Tuning a nanobody against a GCN5-related N-acetyltransferase

The target, a GCN5-related N-acetyltransferase from Paenibacillaceae: MSIPNLLVREAVKEDIPFLIELNDQFNGVRRSREEVETDLFNGREVIVVAVMEERVVGFACGQIYKSFCYAEHQAEITEMYIQESTRRNGLAGMMIERLEGIFNHSGVKHIKILTGNKNAKAIKTYENAGYDREDEFVFAKELK

The starting nanobody, numbered sequentially along its chain: EVQLVESGGGLVQAGGSLRLSCVASGITLGDKALAWYRQPPGNERDWVATISRWGIMYADSVKGRFTVSRDNAKNTLYLQMNSLEPEDTATYYCWDNGNDIWGQGTLVTVSS

Backbone model:
Amino acid sequence: MSIPNLLVREAVKEDIPFLIELNDQFNGVRRSREEVETDLFNGREVIVVAVMEERVVGFACGQIYKSFCYAEHQAEITEMYIQESTRRNGLAGMMIERLEGIFNHSGVKHIKILTGNKNAKAIKTYENAGYDREDEFVFAKELK
Amino acid sequence: EVQLVESGGGLVQAGGSLRLSCVASGITLGDKALAWYRQPPGNERDWVATISRWGIMYADSVKGRFTVSRDNAKNTLYLQMNSLEPEDTATYYCWDNGNDIWGQGTLVTVSS
Repeated sequence: MSIPNLLVREAVKEDIPFLIELNDQFNGVRRSREEVETDLFNGREVIVVAVMEERVVGFACGQIYKSFCYAEHQAEITEMYIQESTRRNGLAGMMIERLEGIFNHSGVKHIKILTGNKNAKAIKTYENAGYDREDEFVFAKELK
Repeated sequence: EVQLVESGGGLVQAGGSLRLSCVASGITLGDKALAWYRQPPGNERDWVATISRWGIMYADSVKGRFTVSRDNAKNTLYLQMNSLEPEDTATYYCWDNGNDIWGQGTLVTVSS
């Protein structure tokens, strides 16, 4: 079965070879096909892909969660990567809009994205998509 | 509730022109990403053009001949098709990227 010729869509199993390569480009981590297949289709992560000329050229990942503190579901766009040569085509923005559509249908009202404070391109992309910068700090710790 | 309805298809001779319309209801199109796709007889659905707040993109096979636009006052997406060729024969669909919603399609037949 051929990969659908949609510019943006949810990821399918046939995308895994592209996703492994793109993730290596993104963060230098190469996962095995078996590991990705298990995580991709047995987890609760929402994954959309951008496609150009029958090739997957980008991906975006989201998580939806519920807290007793709030009536509505919440979401985070946790990963966003698109190959540099395709960024001017608006595909990153389309992936964001597709995730927002999925989140909205799941009862999400609030979405967050984290990015480095010196990543001007990512910041501009998110602001153009209607996201406002928050005045917050992120603290992280490794557990033993 | 969200519905997209295409119109303006028909039979046209090679070299001719048509303008397709896609009227939306249940949503405001605004500057959101919208696209035209086409499905030639017996073939898979192919991307034609996209309009979004980040710009306009065209498939190579239609660049220079087709123009996508929108009229927010009419909540309508357009595809102006010029210099039509028999290979442009297809059912044309509009697509709302964010909601993943398709219209029912409008048939364009280009005779030689």

All structures and changes in binding described here were computed, not measured.

1. For predicted binding, valine in place of the nanobody's Thr50, in CDR2, was highly beneficial. Both residues lay against the target's Met94. Valine is about the size of threonine but has a methyl instead of the hydroxyl, which probably suited the greasy methionine better. This design became the current lead.

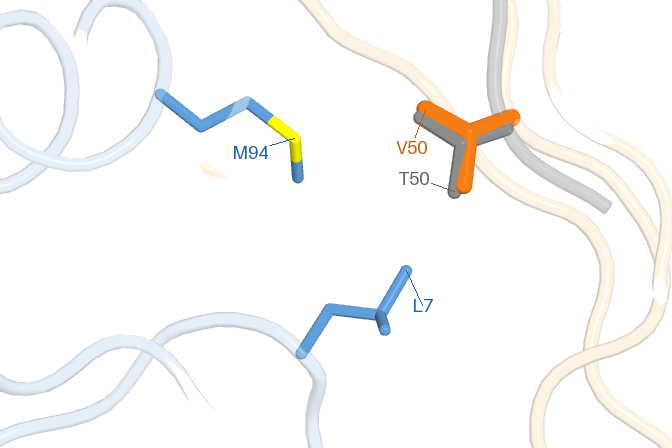
Valine in place of Thr50 near the target's Leu7 and Met94, with the old side chain gray, the new one orange and target residues blue. Dashes in these pictures mark polar contacts in a single prediction; the text counts only contacts that most of the models share.

2. Arginine in place of both Val50 and CDR3's Asn97 appeared to impair predicted binding severely. Both original residues had touched the target's Met94, and Asn97 had hydrogen-bonded to its backbone. The variant had no reliable pose, though long, charged side chains plausibly fitted this patch poorly. The lead stood.

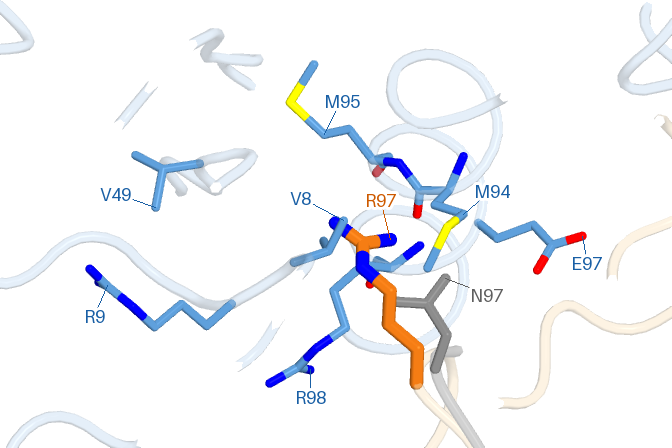
Arginine in place of Asn97, overlaid on the earlier pose near the target's Met94, Glu97 and Arg98.

3. Our calculations indicated that leucine in place of Val50 disfavored complex formation. Leucine kept the contact with the target's Met94 and reached Leu7, while the nanobody's Tyr37 gained a hydrogen bond to the target's Asn5 backbone. Those gains did not explain the decline; perhaps the site preferred a compact shape. Valine stayed.

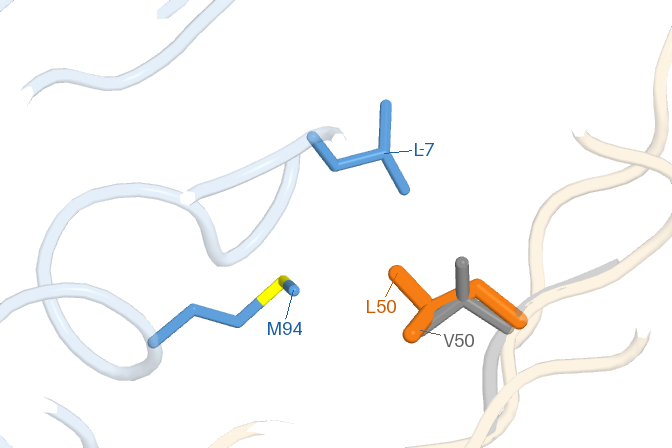
Leucine in place of Val50, with the target's Leu7 and Met94.

4. Phenylalanine in place of Asn97 likely made the nanobody a much looser binder, by our predictions. The model could not place the variant with confidence. A bulky ring cannot reproduce the amide's hydrogen bond to the target's Met94 backbone, and may have crowded the site too. Asn97 was kept.

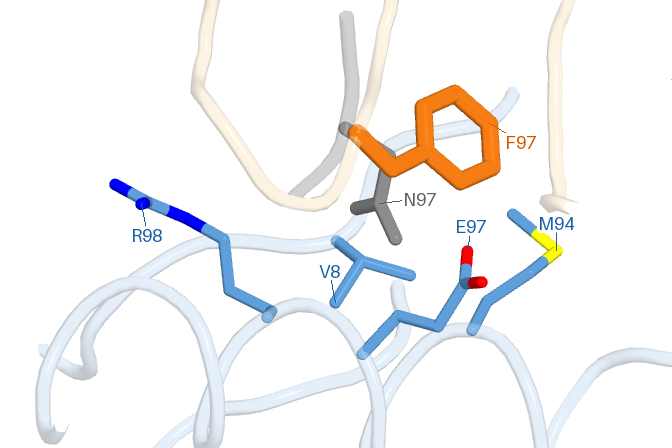
Phenylalanine in place of Asn97, with the target's Val8, Met94, Glu97 and Arg98.

5. Serine in place of CDR1's Ala33, with tyrosine in place of CDR3's Gly98, was flagged as a predicted affinity gain. Serine kept alanine's packing on the target's Met94 and backbone hydrogen bond to Glu97, and added a hydrogen bond to that glutamate. Where glycine had only grazed the target's helix, tyrosine lay across Glu97, Glu100 and Gly101. The nanobody's Asn99 also gained a hydrogen bond to the target's His105. Either swap could have helped, and both entered the current lead.

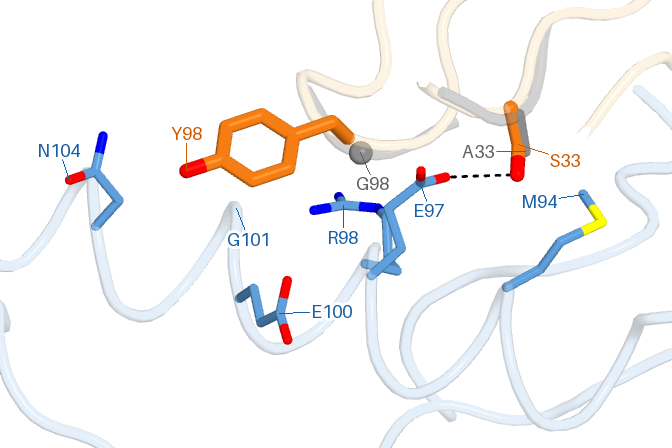
Serine in place of Ala33 and tyrosine in place of Gly98, with the target's Met94, Glu97, Glu100 and Gly101.

6. For modelled binding, serine in place of Tyr98 plus glutamate in place of CDR3's Asp100 was very harmful. Serine reached only Glu97 of the target residues tyrosine had covered. Glutamate preserved the salt bridge to the target's Arg98 but came near its Glu10, a possible source of repulsion. The nanobody's Trp95 also left the target's Met94, and Asn99 left His105. Neither swap was adopted.

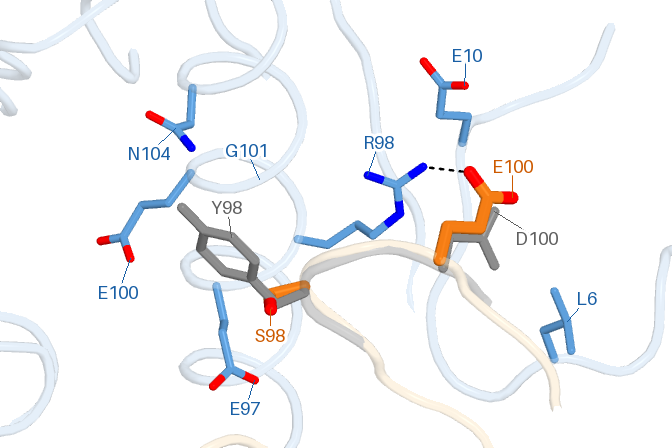
Serine in place of Tyr98 and glutamate in place of Asp100, with the target's Glu10, Glu97 and Arg98.

7. Glutamine in place of Asn97 appeared to weaken predicted binding sharply. The longer amide still bonded to the target's Met94 backbone and now touched Val8 and Arg98, but lacked the hydrogen bond to Glu97 that asparagine made in the current lead. Trp95's packing on the target's Met94 and Asn99's bond to His105 also went, suggesting that one extra carbon unsettled CDR3. Asparagine remained.

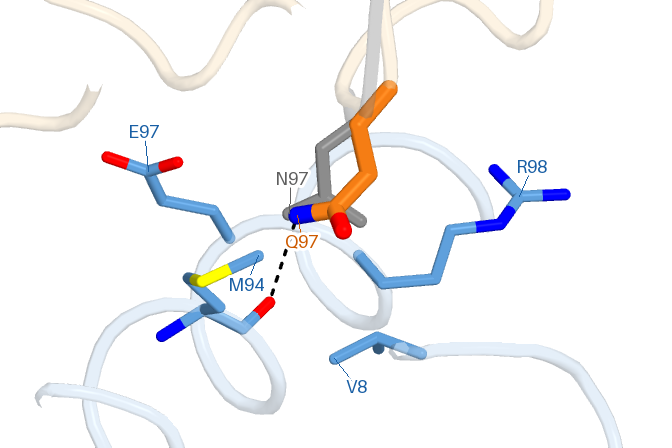
Glutamine in place of Asn97, with the target's Val8, Met94, Glu97 and Arg98.

8. Our calculations indicated that leucine in place of Asn97, with phenylalanine in place of Asn99, disfavored the complex. Leucine nestled against the target's Val8, Met94, Glu97 and Arg98 without asparagine's hydrogen bonds. Phenylalanine gave up the target's His105 and merely brushed Arg98. The nanobody's Tyr98 gained a backbone hydrogen bond to that arginine, but Ser33 and Trp95 stopped packing on the target's Met94. Greasy contacts seemed a poor trade for polar ones here, and the lead held.

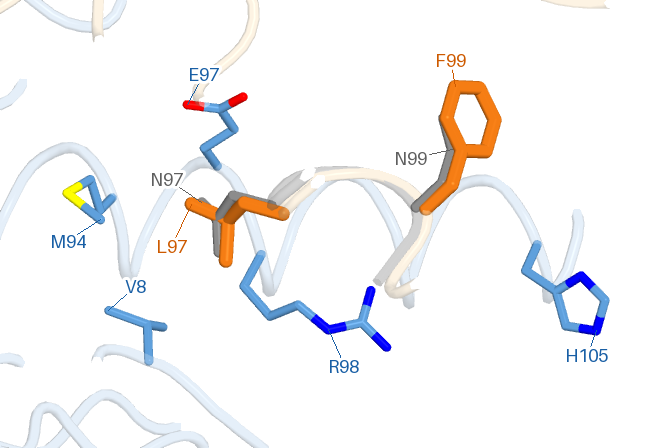
Leucine in place of Asn97 and phenylalanine in place of Asn99, with the target's Met94, Arg98 and His105.

9. Threonine in place of Tyr98 likely left predicted binding neither tighter nor looser. Threonine touched only the target's Glu97, and the nanobody's Asn99 lost His105, while Trp54 picked up the target's Asn128. The ring therefore seemed dispensable, which hinted that the Ser33 and Glu100 swaps had mattered in steps 5 and 6, without proving it. The lead kept tyrosine.

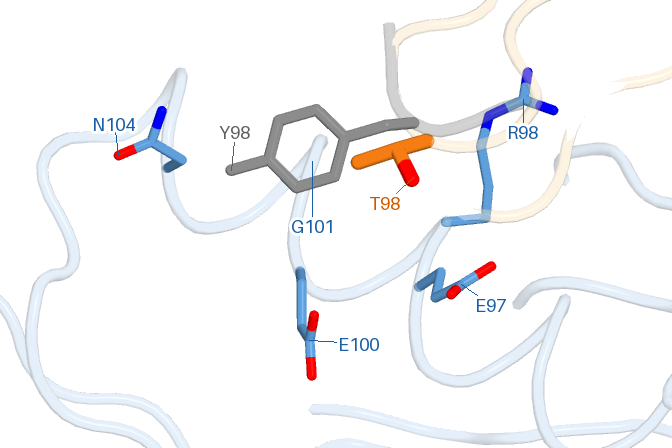
Threonine in place of Tyr98, with the target's Glu97, Glu100 and Gly101.

10. Leucine in place of CDR2's Arg53, with arginine in place of CDR3's Trp95, was flagged as a large predicted affinity loss. Arg53 had rested on the target's Ala129, and Trp95 on Leu6 and Met94. No dependable pose emerged. A charge against those hydrophobic residues was a plausible culprit, though the swaps were not tested separately. Both were dropped.

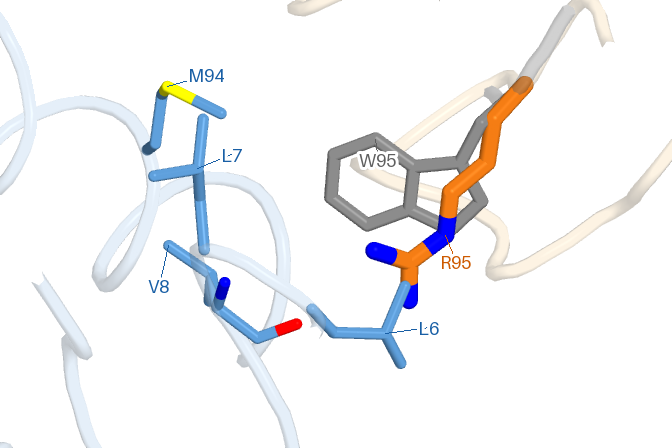
Arginine in place of Trp95, overlaid on the earlier pose near the target's Leu6, Leu7, Val8 and Met94.

11. For computed binding, threonine in place of Val50 together with leucine in place of CDR2's Met57 was harmful. Threonine still met the target's Met94, but Trp95 and Asn97 no longer packed there. Leucine only skimmed the target's Leu7 and Asn89, whereas methionine had sat against Asn89. Undoing step 1 could account for the decline, leaving leucine's role uncertain. The lead was unchanged.

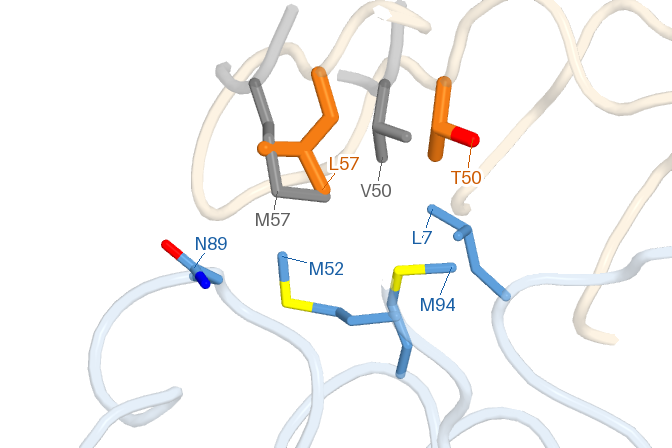
Threonine in place of Val50 and leucine in place of Met57, with the target's Leu7, Asn89 and Met94.

12. Histidine in place of both CDR1's Leu34 and Met57 appeared to improve predicted binding. Position 34 had no lasting target contact before or after, and His57 lay on the target's Asn89 as methionine had. Elsewhere, the nanobody's Lys32 gained packing on the target's Glu97, and Val50 on Leu7, while Arg45 let go of Pro4 and Asn5, and Trp95 of Leu6. The contacts offered no clear explanation, though a small repositioning was possible. Both histidines joined the current lead.

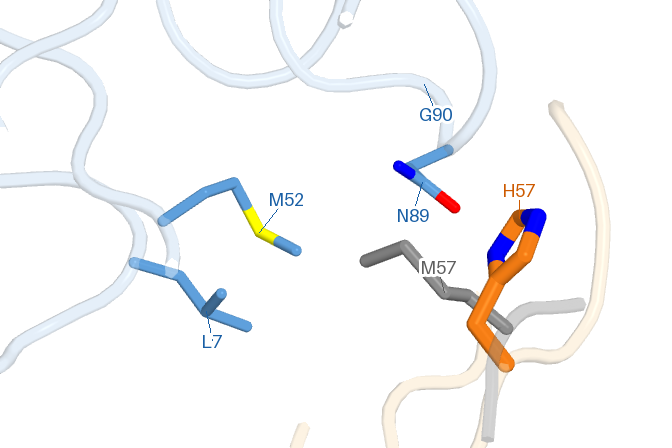
Histidine in place of Met57, with the target's Leu7, Met52, Asn89 and Gly90.

13. Our calculations indicated that threonine in place of Ser33, with leucine in place of Asp100, strongly disfavored complex formation. Threonine reproduced serine's contacts with the target's Met94 and Glu97. Leucine still touched the target's Arg98 but could not form a salt bridge, making it the likelier cause. Among other shifts, the nanobody's Arg45 regained the target's Pro4 and Asn5, while Val50 lost Leu7 and Trp54 lost Gly90. Neither swap was kept.

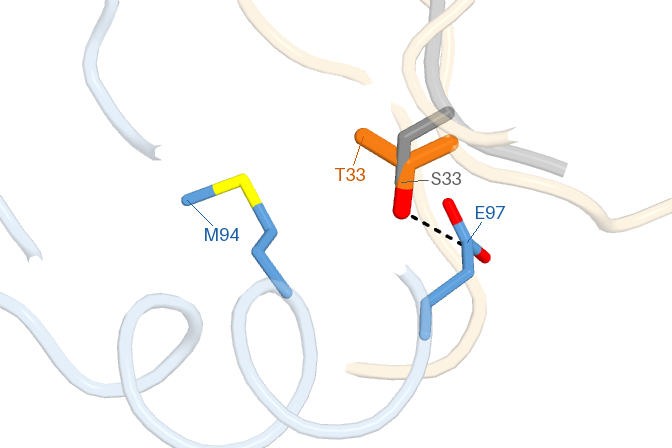
Threonine in place of Ser33, with the target's Met94 and Glu97.

14. Aspartate in place of Asn97 likely made a far looser binder, according to the model, and its pose was uncertain. Aspartate has asparagine's shape, but cannot ordinarily donate the hydrogen bonds that probably linked the amide to the target's Met94 backbone and Glu97. Its charge may also have repelled that glutamate. The lead stood.

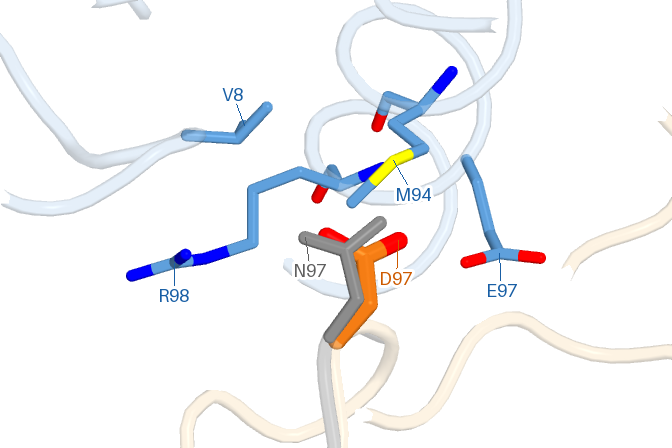
Aspartate in place of Asn97, overlaid on the earlier pose near the target's Val8, Met94, Glu97 and Arg98.

15. Arginine in place of both Asn97 and Tyr98 was flagged as a steep predicted drop in affinity. The swaps removed the amide that bonded to the target's Met94 and Glu97 and the ring that covered Glu97, Glu100 and Gly101, and no credible pose resulted. Despite the nearby glutamates, added positive charge did not pay, perhaps because position 97 needed its short amide. Both were discarded.

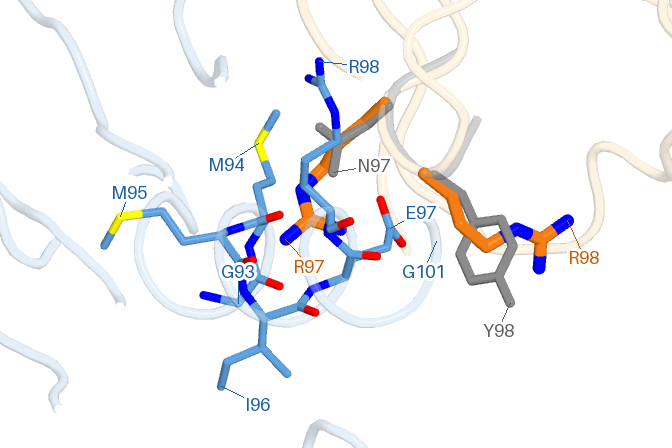
Arginine in place of Asn97 and Tyr98, overlaid on the earlier pose near the target's Met94, Glu97, Arg98 and Gly101.

16. For predicted binding, isoleucine in place of Asp100 was very harmful. It kept contact with the target's Arg98 but forfeited the salt bridge. Other contacts shuffled, with the nanobody's Val50 leaving the target's Leu7 and Trp95 leaving Met94. As a lone swap, this supported the idea that losing the charge had also hurt in step 13. Aspartate stayed.

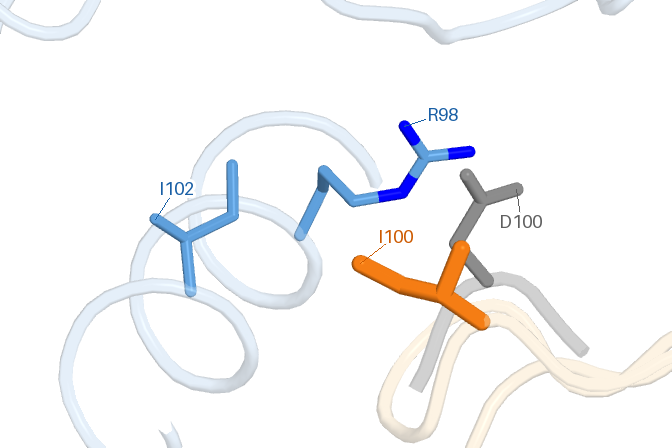
Isoleucine in place of Asp100, with the target's Arg98 and Ile102.

The best design came from step 12 and carried Ser33, His34, Val50, His57 and Tyr98. It was predicted to bind far better than the start, with a confidently modelled interface.

Its sequence: EVQLVESGGGLVQAGGSLRLSCVASGITLGDKSHAWYRQPPGNERDWVAVISRWGIHYADSVKGRFTVSRDNAKNTLYLQMNSLEPEDTATYYCWDNYNDIWGQGTLVTVSS

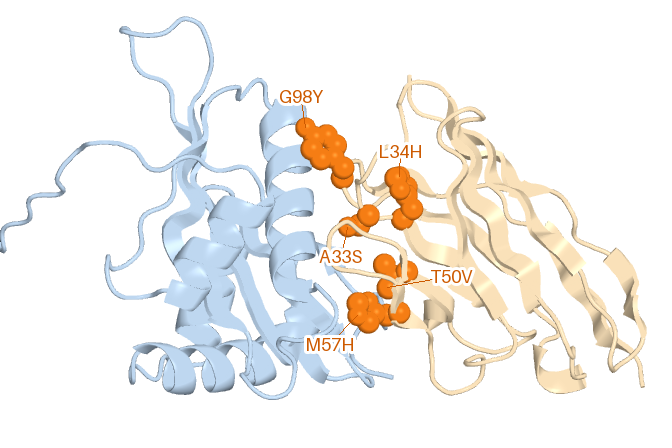
The final complex, with the target pale blue, the nanobody pale orange and side chains that differ from the start as orange spheres.

For this target, the predictions favor a binder that covers the hydrophobic patch of Met94, Leu6 and Leu7 and matches the charged residues beside it. Nanobody position 50 did best with compact, nonpolar valine, ahead of threonine or leucine. The aromatic Tyr37, Trp47, Trp54, Trp95 and Trp102 supplied much of the remaining packing, though none was tested alone.

The predictions also favor asparagine at nanobody position 97, bonding to the target's Met94 backbone and Glu97, and aspartate at 100, pairing with the target's Arg98. Ser33 and the two histidines arrived in beneficial pairs, so their individual worth remained unknown, while position 98 accepted tyrosine or threonine. The changes to avoid are larger or charged side chains at 97, hydrophobic ones at 100, and probably arginine against the Met94 patch.